Side-chain edits in a minibinder against yeast Rtr1

The target was the RNA polymerase II subunit B1 CTD phosphatase RTR1 of Saccharomyces cerevisiae.

Target sequence: MATIEDIKETALIPFQKHRQLSMHEAEVITLEIIGLLCDSECKDEKTLKYLGRFLTPDMYQDLVDERNLNKRCGYPLCGKSPERIRDPFSMNDTTKKFLLENNPYAYLSHYCSKFHFRCSQFYQVQLSDEALFARTGVHLFEDPEQDKHDIDFKVTLFEELLREKASEEDIKSLISGLKKLGLNPDSGTTEKDDTELEDDLSKWLAQIKIVENDNPSILGDFTRED

Starting binder sequence: SDEDESRSLREVRKAFMMLVLIILFMYDDEDEVKSFFNQVKKLVKLYKGNPKIRQVMRDVIERLKKFPISQFKKDQLDEVLEVIEDDSN

Backbone model:
């Protein structure tokens, strides 16, 4: 199993004197990360969240593909095989391509379950598009901008959201943050506008809370359906 | 400053993406999903005078449309895009 320390020792340690990575140096880090995780899994959720500092969505897809080549579930926390390992040599090339592109169950050849497919999608979509070499200093063990990078490249896992039951407080915090970020100090927001928005958002939060509380089996059912 | 604005835009992007992701991934009932997206459209309207925030929101929605979600959910995302593009009122 791979740890944050394994990532540091195998992928990052050669570049600790380089505040600015070249494109080539960033490519080496990417290849080392993929090499570490193509046939191993993350030890814990912290390790997978830490990887978010270095991955783009395209690089993550490369990791999923390499894990599949090693007959592993694409989701890096998982040590299982995909639910359905297809034999690529049992079909002609045209039929194989069509099934892979048009099969609504194609996720079964990439993931051990529908749940890990959802977890993987949820993780991937949150990754920054910013190239690794543009994330200046993110690779440094003593990152002078660590507080910034901890915010900029933060990823929430779907498992975390379900375990916490995406509490009313979490949703309310997201909405409040959006409201505050969108209001410039000089925007001229009136008391009426703030009151109406807050009332609407409070109703919406109450709806989300009720749905989550009334559906306790969502976690169990997501492993096969939805 | 440009850095403060850039940080604010990244925070808006993350929060808006998380909000839409929760709706898309945690809910399947079409009436509930539609109700939640009606609230998203109201939220988007608050940023009508801010083209940078609207661009961030557009980018998030376009990104989420690329994933394999139901046609109903794709249609809801398209309705959000229509509100983002609407400069009237």
């Amino acid at each position: 199993m791979a740890t944050i320390e394994d990532i540091k020792e195998t992928a990052l340690i050669p570049f600790q004197k380089h505040r600015q990575l070249s494109m080539h140096e960033a490519e080496v880090i990417t290849l080392e990360i993929i090499g570490l995780l193509c046939d191993s899994e993350c030890k814990d959720e912290k390790t997978l969240k830490y990887l978010g500092r270095f991955l783009t969505p395209d690089m993550y897809q490369d990791l999923v593909d390499e894990r599949n080549l090693n007959k592993r579930c694409g989701y890096p926390l998982c040590g299982k095989s995909p639910e359905r390992i297809r034999d690529p040599f049992s079909m002609n090339d045209t039929t194989k391509k069509f099934l892979l592109e048009n099969n609504p169950y194609a996720y079964l050849s990439h993931y051990c379950s529908k749940f890990h497919f959802r977890c993987s999608q949820f993780y991937q979509v949150q990754l920054s598009d910013e190239a690794l070499f543009a994330r200046t200093g993110v690779h440094l063990f003593e990152d002078p901008e660590q507080d910034k990078h901890d915010i900029d490249f933060k990823v929430t896992l779907f498992e975390e959201l379900l375990r916490e039951k995406a509490s009313e407080e979490d949703i309310k915090s997201l909405i409040s943050g959006l409201k505050k970020l969108g209001l410039n100090p000089d925007s001229g927001t009136t008391e009426k506008d703030d009151t109406e928005l807050e009332d609407d958002l409070s109703k919406w939060l109450a709806q989300i809370k009720i749905v989550e509380n009334d559906n306790p089996s969502i976690l169990g059912d997501f492993t096969r359906e939805d | 400053s440009d850095e403060d604005e850039s940080r604010s835009l990244r925070e808006v992007r993350k929060a808006f993406m998380m909000l839409v992701l929760i709706i898309l991934f945690m809910y399947d009932d079409e009436d509930e999903v539609k109700s939640f997206f009606n609230q998203v459209k109201k939220l988007v309207k608050l940023y009508k005078g801010n083209p940078k925030i609207r661009q961030v929101m557009r980018d998030v929605i376009e990104r989420l449309k690329k994933f394999p979600i139901s046609q109903f959910k794709k249609d809801q995302l398209d309705e959000v895009l229509e509100v983002i593009e609407d400069d009237s009122n």

All structures and effects on binding described here were computed predictions, and none was measured.

The first variant made the binder edits Lys14Tyr + Ala15Met + Gln39Ile and was predicted to impair binding, so the starting design remained the incumbent, the best so far. On the binder's first helix, Met15 spread across target Leu174, Leu178 and Leu181, while Tyr14 traded lysine's hydrogen bonds to the target backbone for one to Thr156. On the second helix, Ile39 reached target Leu201. The binder also shifted and its Arg10 lost a salt bridge to target Asp152, which may have outweighed the added packing.

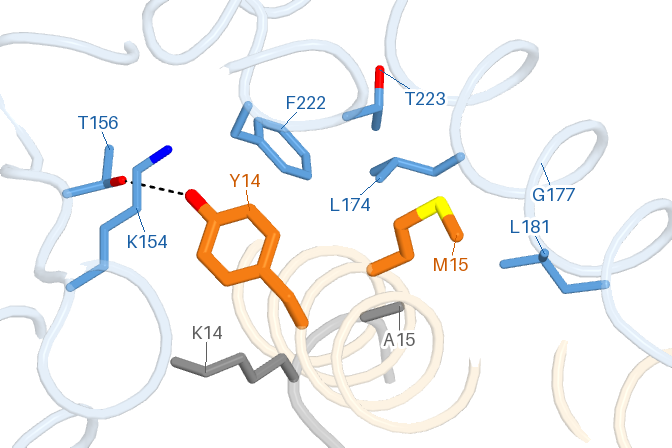
Ala15Met and Lys14Tyr near target Lys154, Thr156, Leu174 and Leu181, with old side chains gray, new ones orange and target residues blue. In every panel, a dashed line is a polar contact in that particular model; some don't hold up in repeat predictions, and the text doesn't count them.

Gln39Ile + Pro68His was probably deleterious, according to the calculation. Ile39 kept glutamine's contact with target Trp204 and added Leu197, Asp200 and Leu201. In a binder loop, His68 hydrogen-bonded to the backbone of target Thr223. The binder moved, separating its Leu19 from target Trp204, but the contacts offered no clear reason for a loss.

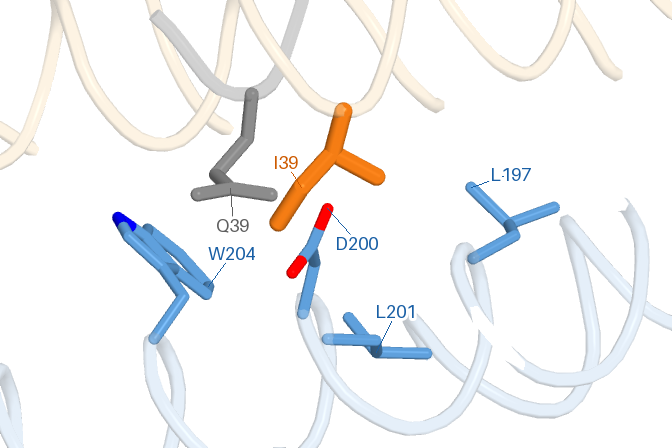
Gln39Ile beside target Leu197, Asp200, Leu201 and Trp204.

The calculation disfavored Arg10Tyr + Phe16Leu + Leu43Trp. Binder Trp43 gained contact with target Leu201 and Trp204, and binder Leu16 only grazed the target. Tyr10 hydrogen-bonded to the backbone of target Asp152 but could not replace arginine's charge pairing. That was a possible cost, although binder Arg7 took up a salt bridge to the same aspartate.

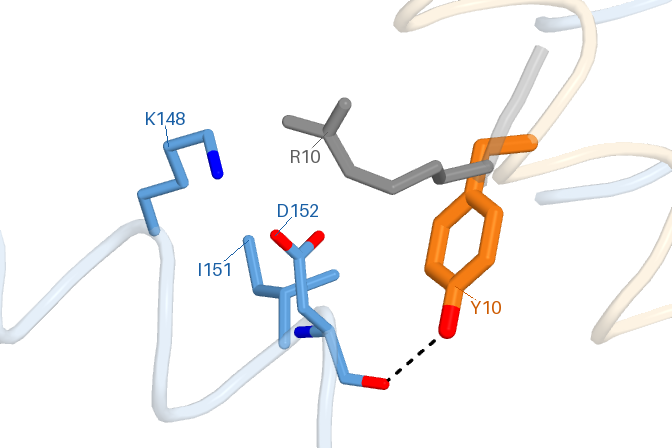
Arg10Tyr with target Lys148, Ile151 and Asp152.

Lys14Ile + Glu32Tyr + Pro68Asn was predicted to be deleterious. Ile14 still touched target Asp152, but its hydrocarbon side chain could not make lysine's hydrogen bonds. In a shifted pose, Tyr32 on the binder's second helix met target Ile208 and Val211, and Asn68 hydrogen-bonded to target Tyr107. Those gains apparently did not offset the losses, which included binder Met18 leaving target Phe122.

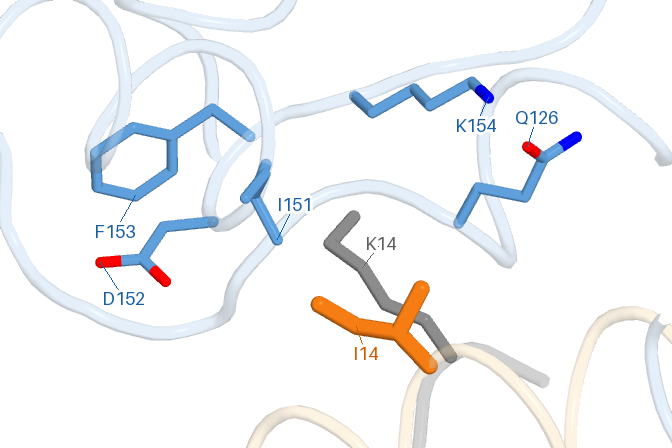
Lys14Ile near target Ile151, Asp152 and Lys154.

Arg10Lys + Phe16Ser + Met18Ser was predicted to impair binding severely. Lys10 preserved the salt bridge to target Asp152, and Ser16 hardly met the target. Ser18, however, gave up methionine's packing against target Phe122 and Thr156 for a hydrogen bond to Asp170, and the pose changed. Putting a small polar residue at a hydrophobic contact was a plausible cause, though that edit was not tested alone.

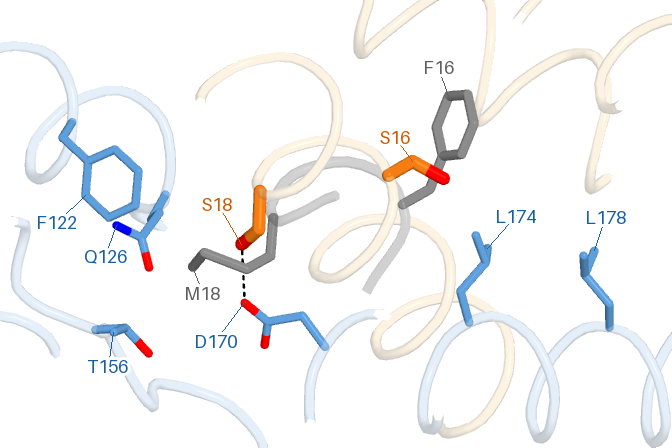
Met18Ser and Phe16Ser with target Phe122, Thr156, Asp170 and Leu174.

Met17Ile + Phe25Tyr + Tyr27Thr + Phe67Leu came out neutral in the calculation and was not kept. Despite a shift in pose, the conservative edits retained most of their partners: Ile17 stayed by target Gln126, Tyr25 by target Phe122 and Phe158, and Leu67 by target Val125. Thr27, in the loop after the binder's first helix, lost tyrosine's contact with target Val211.

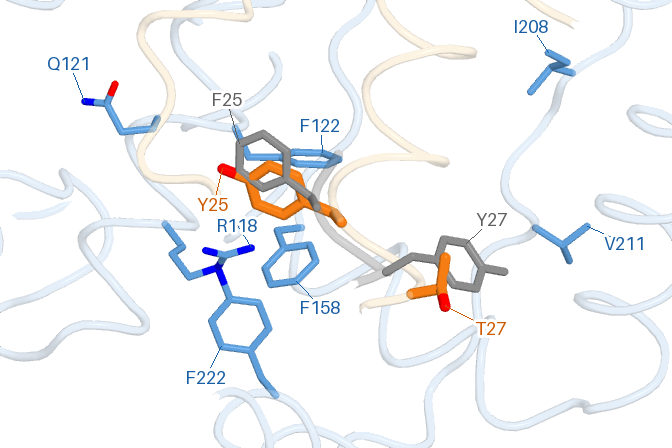
Phe25Tyr and Tyr27Thr with target Arg118, Phe122, Phe158 and Val211.

Lys14Asp + Asp28Arg + Phe67Val was predicted to improve binding and became the incumbent. Asp14 surrendered lysine's hydrogen bonds and scarcely reached the target. In the binder's loops, Arg28 met target Asp221, while the smaller Val67 kept target Val125 but let go of Gln121. The binder resettled, with its Phe25 backbone hydrogen-bonding to target Arg118 and its Pro68 against target Phe117. The benefit may have come from this new seating more than from any single side chain.

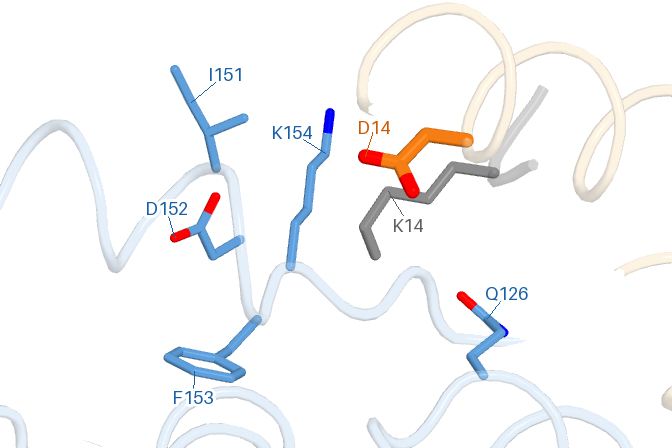
Lys14Asp near target Ile151, Asp152 and Lys154.

The calculation slightly favored Ala15Met + Tyr47Leu, and both edits were carried forward. Where alanine had touched target Leu178, Met15 also covered Leu174 and Gly177. On the binder's second helix, Leu47 lost tyrosine's hydrogen bond to the target backbone but stayed against Leu178 and Gly182 and added Leu183. Both nonpolar side chains seemed to suit this leucine-rich stretch, although Ala15Met had earlier been part of a disfavored variant.

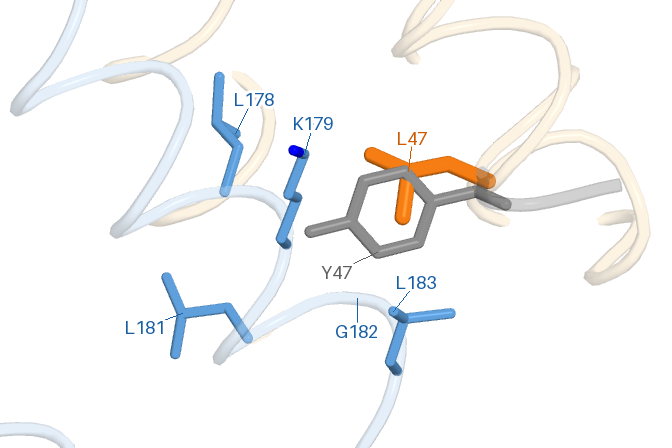
Tyr47Leu beside target Leu178, Gly182 and Leu183.

Ser8Met + Asp14Tyr + Phe36Leu + Gln39Ile was predicted to be slightly beneficial and took over as the incumbent. Previously little-used binder positions now engaged the target: Met8 met target Leu181, Tyr14 lay along target Lys154 and hydrogen-bonded to Thr156, and Ile39 nestled among target Leu197, Asp200 and Leu201. Leu36 touched target Trp204, whereas phenylalanine had touched Glu168 and Ile171. Binder Tyr14 and Ile39 had both appeared in disfavored variants, so their value may have depended on the pose and the accompanying edits.

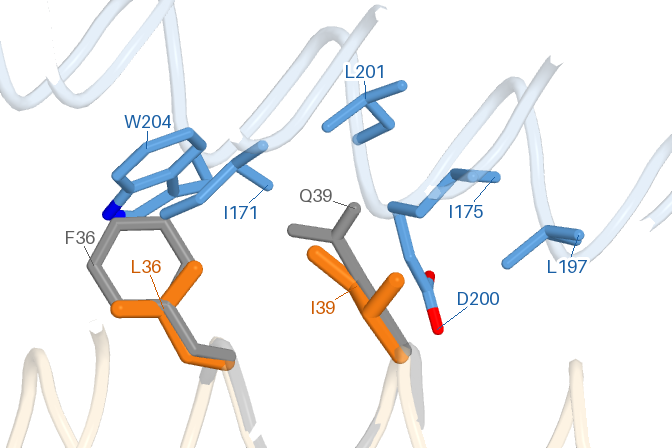
Gln39Ile and Phe36Leu with target Ile171, Leu197, Leu201 and Trp204, the old binder overlaid on the new pose.

Arg63Tyr + Pro68Arg was predicted to be neutral, leaving the incumbent in place. On the binder's third helix, Tyr63 stayed against target Val125 but lost arginine's hydrogen bonds to the backbone and its salt bridge to target Asp129. Arg68 kept target Phe117 and formed a backbone hydrogen bond to Gln121. Either the lost polar contacts mattered little or gains elsewhere balanced them.

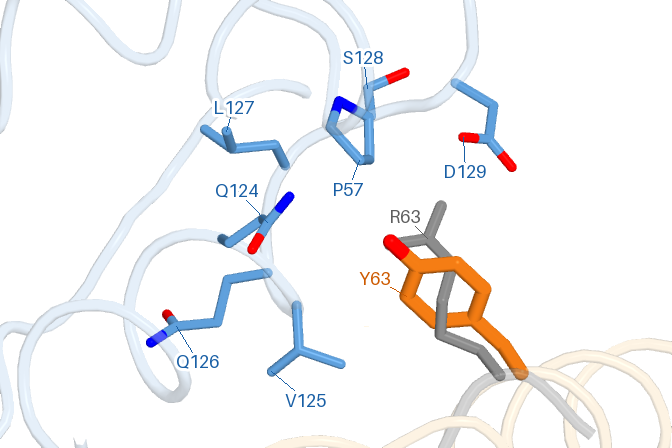
Arg63Tyr with target Val125, Leu127 and Asp129.

Predicted binding was essentially unchanged by Tyr14Arg + Leu24Ile + Pro68Tyr + Glu85Asp, which was set aside. Arg14 lost the hydrogen bond to target Thr156 and brought a positive charge close to Lys154, while Tyr68 retained target Phe117. Binder positions 24 and 85 had no lasting target contact before or after.

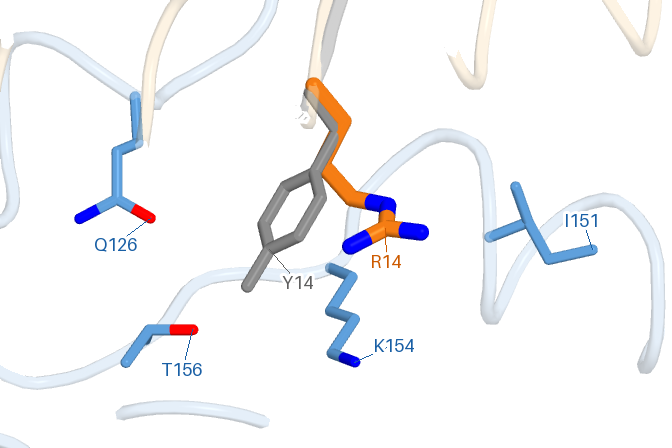
Tyr14Arg beside target Lys154 and Thr156.

Tyr27Ser + Lys42His + Leu47Ala + Ile53Gln was disfavored by the calculation. Ser27 left tyrosine's site among target Ser167, Ile171 and Trp204 for hydrogen bonds to Asn213 and Asp214. His42 replaced a salt bridge to target Asp200 with a hydrogen bond, Ala47 no longer reached the target, and Gln53 bonded to the backbone of target Leu181. New polar contacts were apparently a poor exchange for hydrophobic packing and a charge pair.

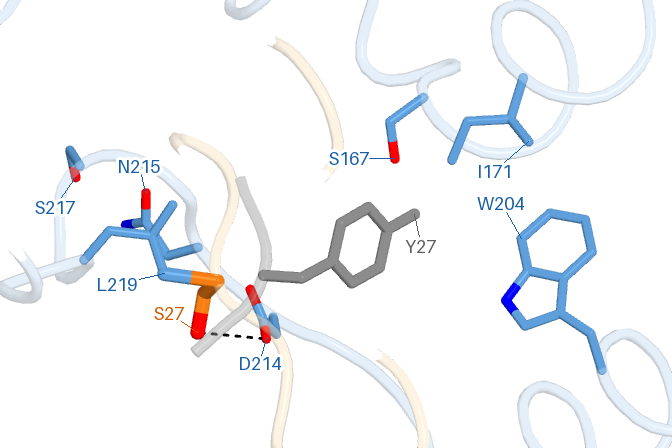
Tyr27Ser with target Ser167, Ile171, Trp204 and Asp214.

The calculation had no real preference between Glu11Arg + Met26Leu + Val67Leu and the incumbent, which stayed. Arg11 still touched target Ile151 despite the charge reversal, suggesting that charge mattered little there. Leu26 exchanged target Leu161 and Ser167 for Phe158 and Ala166, and Leu67 preserved the nonpolar contact with target Val125.

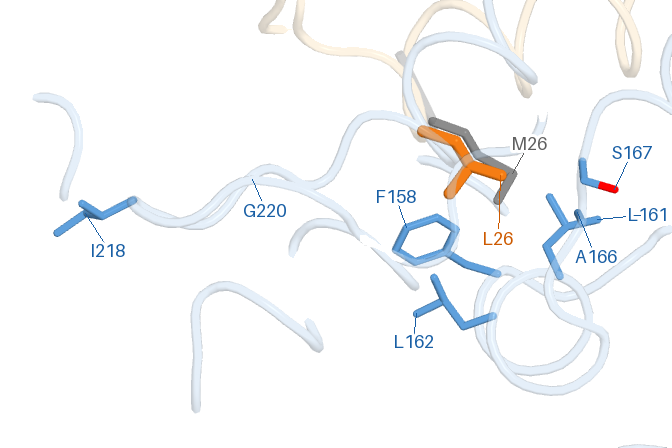
Met26Leu among target Phe158, Leu161, Ala166 and Ser167.

Met18Leu + Phe25Glu + Met26Trp + Lys42His was predicted to be strongly deleterious. Leu18 kept target Leu174 but lost Phe122 and Thr156. Glu25 formed a salt bridge with target Arg118, yet placed a carboxylate against the rings of Phe122 and Phe158, where shedding its water would probably be costly. The bulky Trp26 reached target Leu162 and Ile218, and His42 lost the salt bridge to target Asp200. Disruption around target Phe122 was a likely explanation, though no edit was isolated.

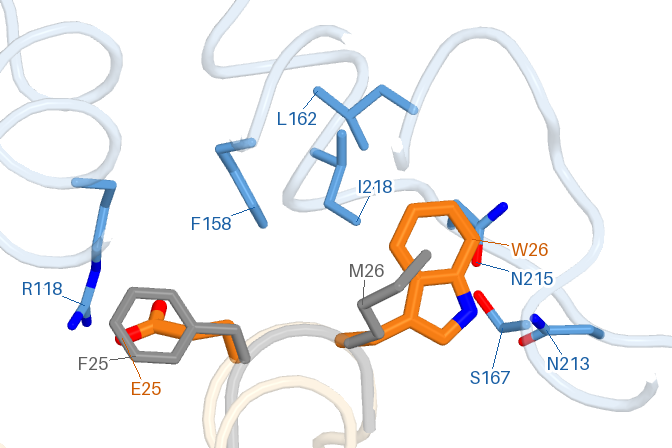
Met26Trp and Phe25Glu with target Arg118, Phe158, Leu162 and Ser167.

Phe16Leu + Tyr27Arg + Ile53Tyr + Pro68His had a neutral predicted effect and was not adopted. Arg27 maintained the hydrogen bond to target Ser167 without tyrosine's packing against Ile171 and Trp204. Binder Leu16 and Tyr53 only brushed the target, and His68 stayed on target Phe117. An aromatic ring at binder position 27 therefore seemed dispensable in this combination.

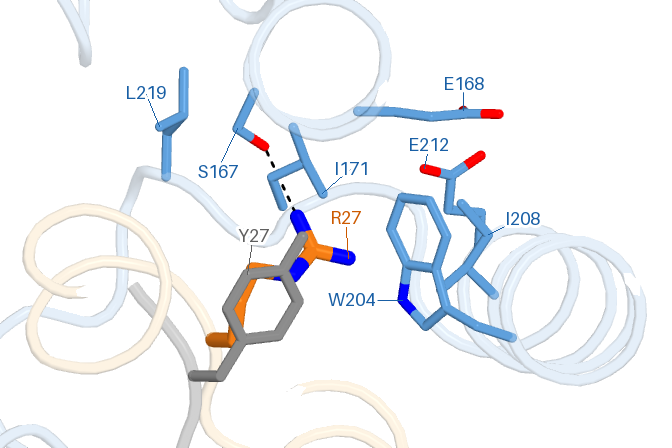
Tyr27Arg near target Ser167, Ile171 and Trp204.

Tyr14Arg + Arg28Glu + Pro68Tyr was neither favored nor disfavored by the calculation, so the incumbent held. Arg14 again lost the bond to target Thr156 and sat near the like charge of Lys154. Glu28 paired with target Arg118, whereas arginine had made only glancing contacts, and Tyr68 added hydrogen bonds to target Pro104 and Gln121. These gains and losses may have cancelled.

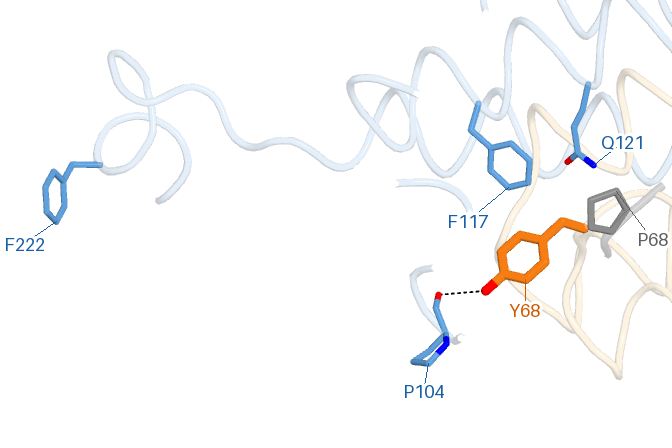
Pro68Tyr with target Pro104, Phe117 and Gln121.

Val12Ile + Arg28Lys + Pro68His + Val83Ile was predicted to be neutral and was not retained. Ile12 lay against target Leu178 and Leu181 just as valine had, so its extra carbon found no new partner. His68 kept target Phe117, while binder Lys28 remained peripheral and binder Ile83 stayed off the interface.

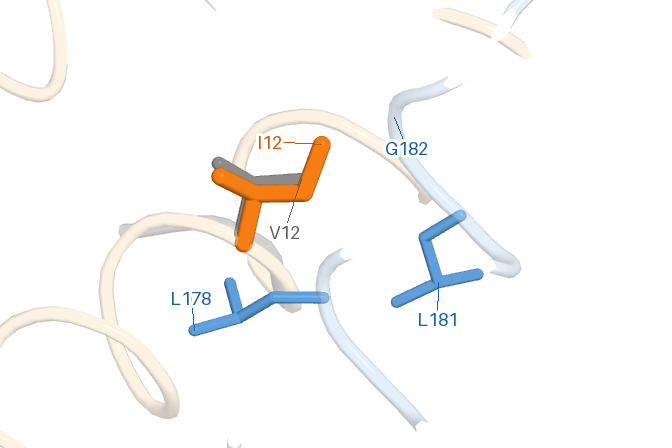
Val12Ile beside target Leu178 and Leu181.

Tyr14His + Met15Leu + Met26Leu left predicted binding about the same and did not displace the incumbent. His14 stayed beside target Lys154 without bonding to Thr156, and Leu26 again met target Phe158 and Ala166. Leu15 covered target Leu174, Gly177 and Leu178 as methionine had, suggesting that either hydrophobic side chain could fill that site.

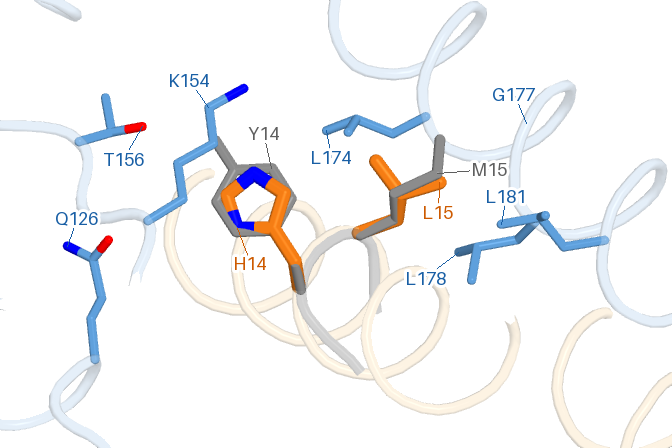
Met15Leu and Tyr14His with target Lys154, Thr156, Leu174 and Leu178.

The best design overall was the incumbent established by Ser8Met + Asp14Tyr + Phe36Leu + Gln39Ile. Relative to the start, it carried Ser8Met + Lys14Tyr + Ala15Met + Asp28Arg + Phe36Leu + Gln39Ile + Tyr47Leu + Phe67Val. The calculation favored it over the start by a large margin, and its interface was predicted with confidence.

Final binder sequence: SDEDESRMLREVRYMFMMLVLIILFMYRDEDEVKSLFNIVKKLVKLLKGNPKIRQVMRDVIERLKKVPISQFKKDQLDEVLEVIEDDSN

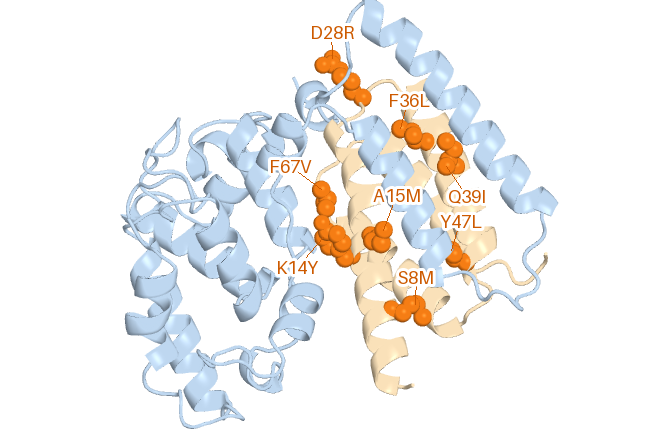
The final complex, with the target pale blue, the binder pale orange and side chains that differ from the start as orange spheres.

Against this target, the predictions favored a long hydrophobic face on the binder's first helix. Binder Met18, Leu21 and an aromatic residue at 25 covered the region around target Phe122. Nonpolar side chains at binder positions 8, 12, 15 and 19, joined by Leu47, followed the target from Ile171 to Leu183. On the second helix, binder Leu36 and Ile39 met target Leu197, Leu201 and Trp204. Around this packing, the best design kept salt bridges from binder Arg10, Lys42 and Arg63 to target Asp152, Asp200 and Asp129, respectively, though the last appeared replaceable. Binder positions 14, 28 and 68 accepted varied chemistry, and valine or leucine served at 67.

Because edits always came in groups, these preferences remained inferences. The predictions most strongly disfavored variants that replaced binder Met18, one of which also put a charge at 25. They also disfavored those that removed the positive charge at binder position 10, swapped Lys42 for histidine, or shrank 27 and 47 together. Overall, they favored preserving hydrophobic coverage over trading it for new hydrogen bonds or salt bridges.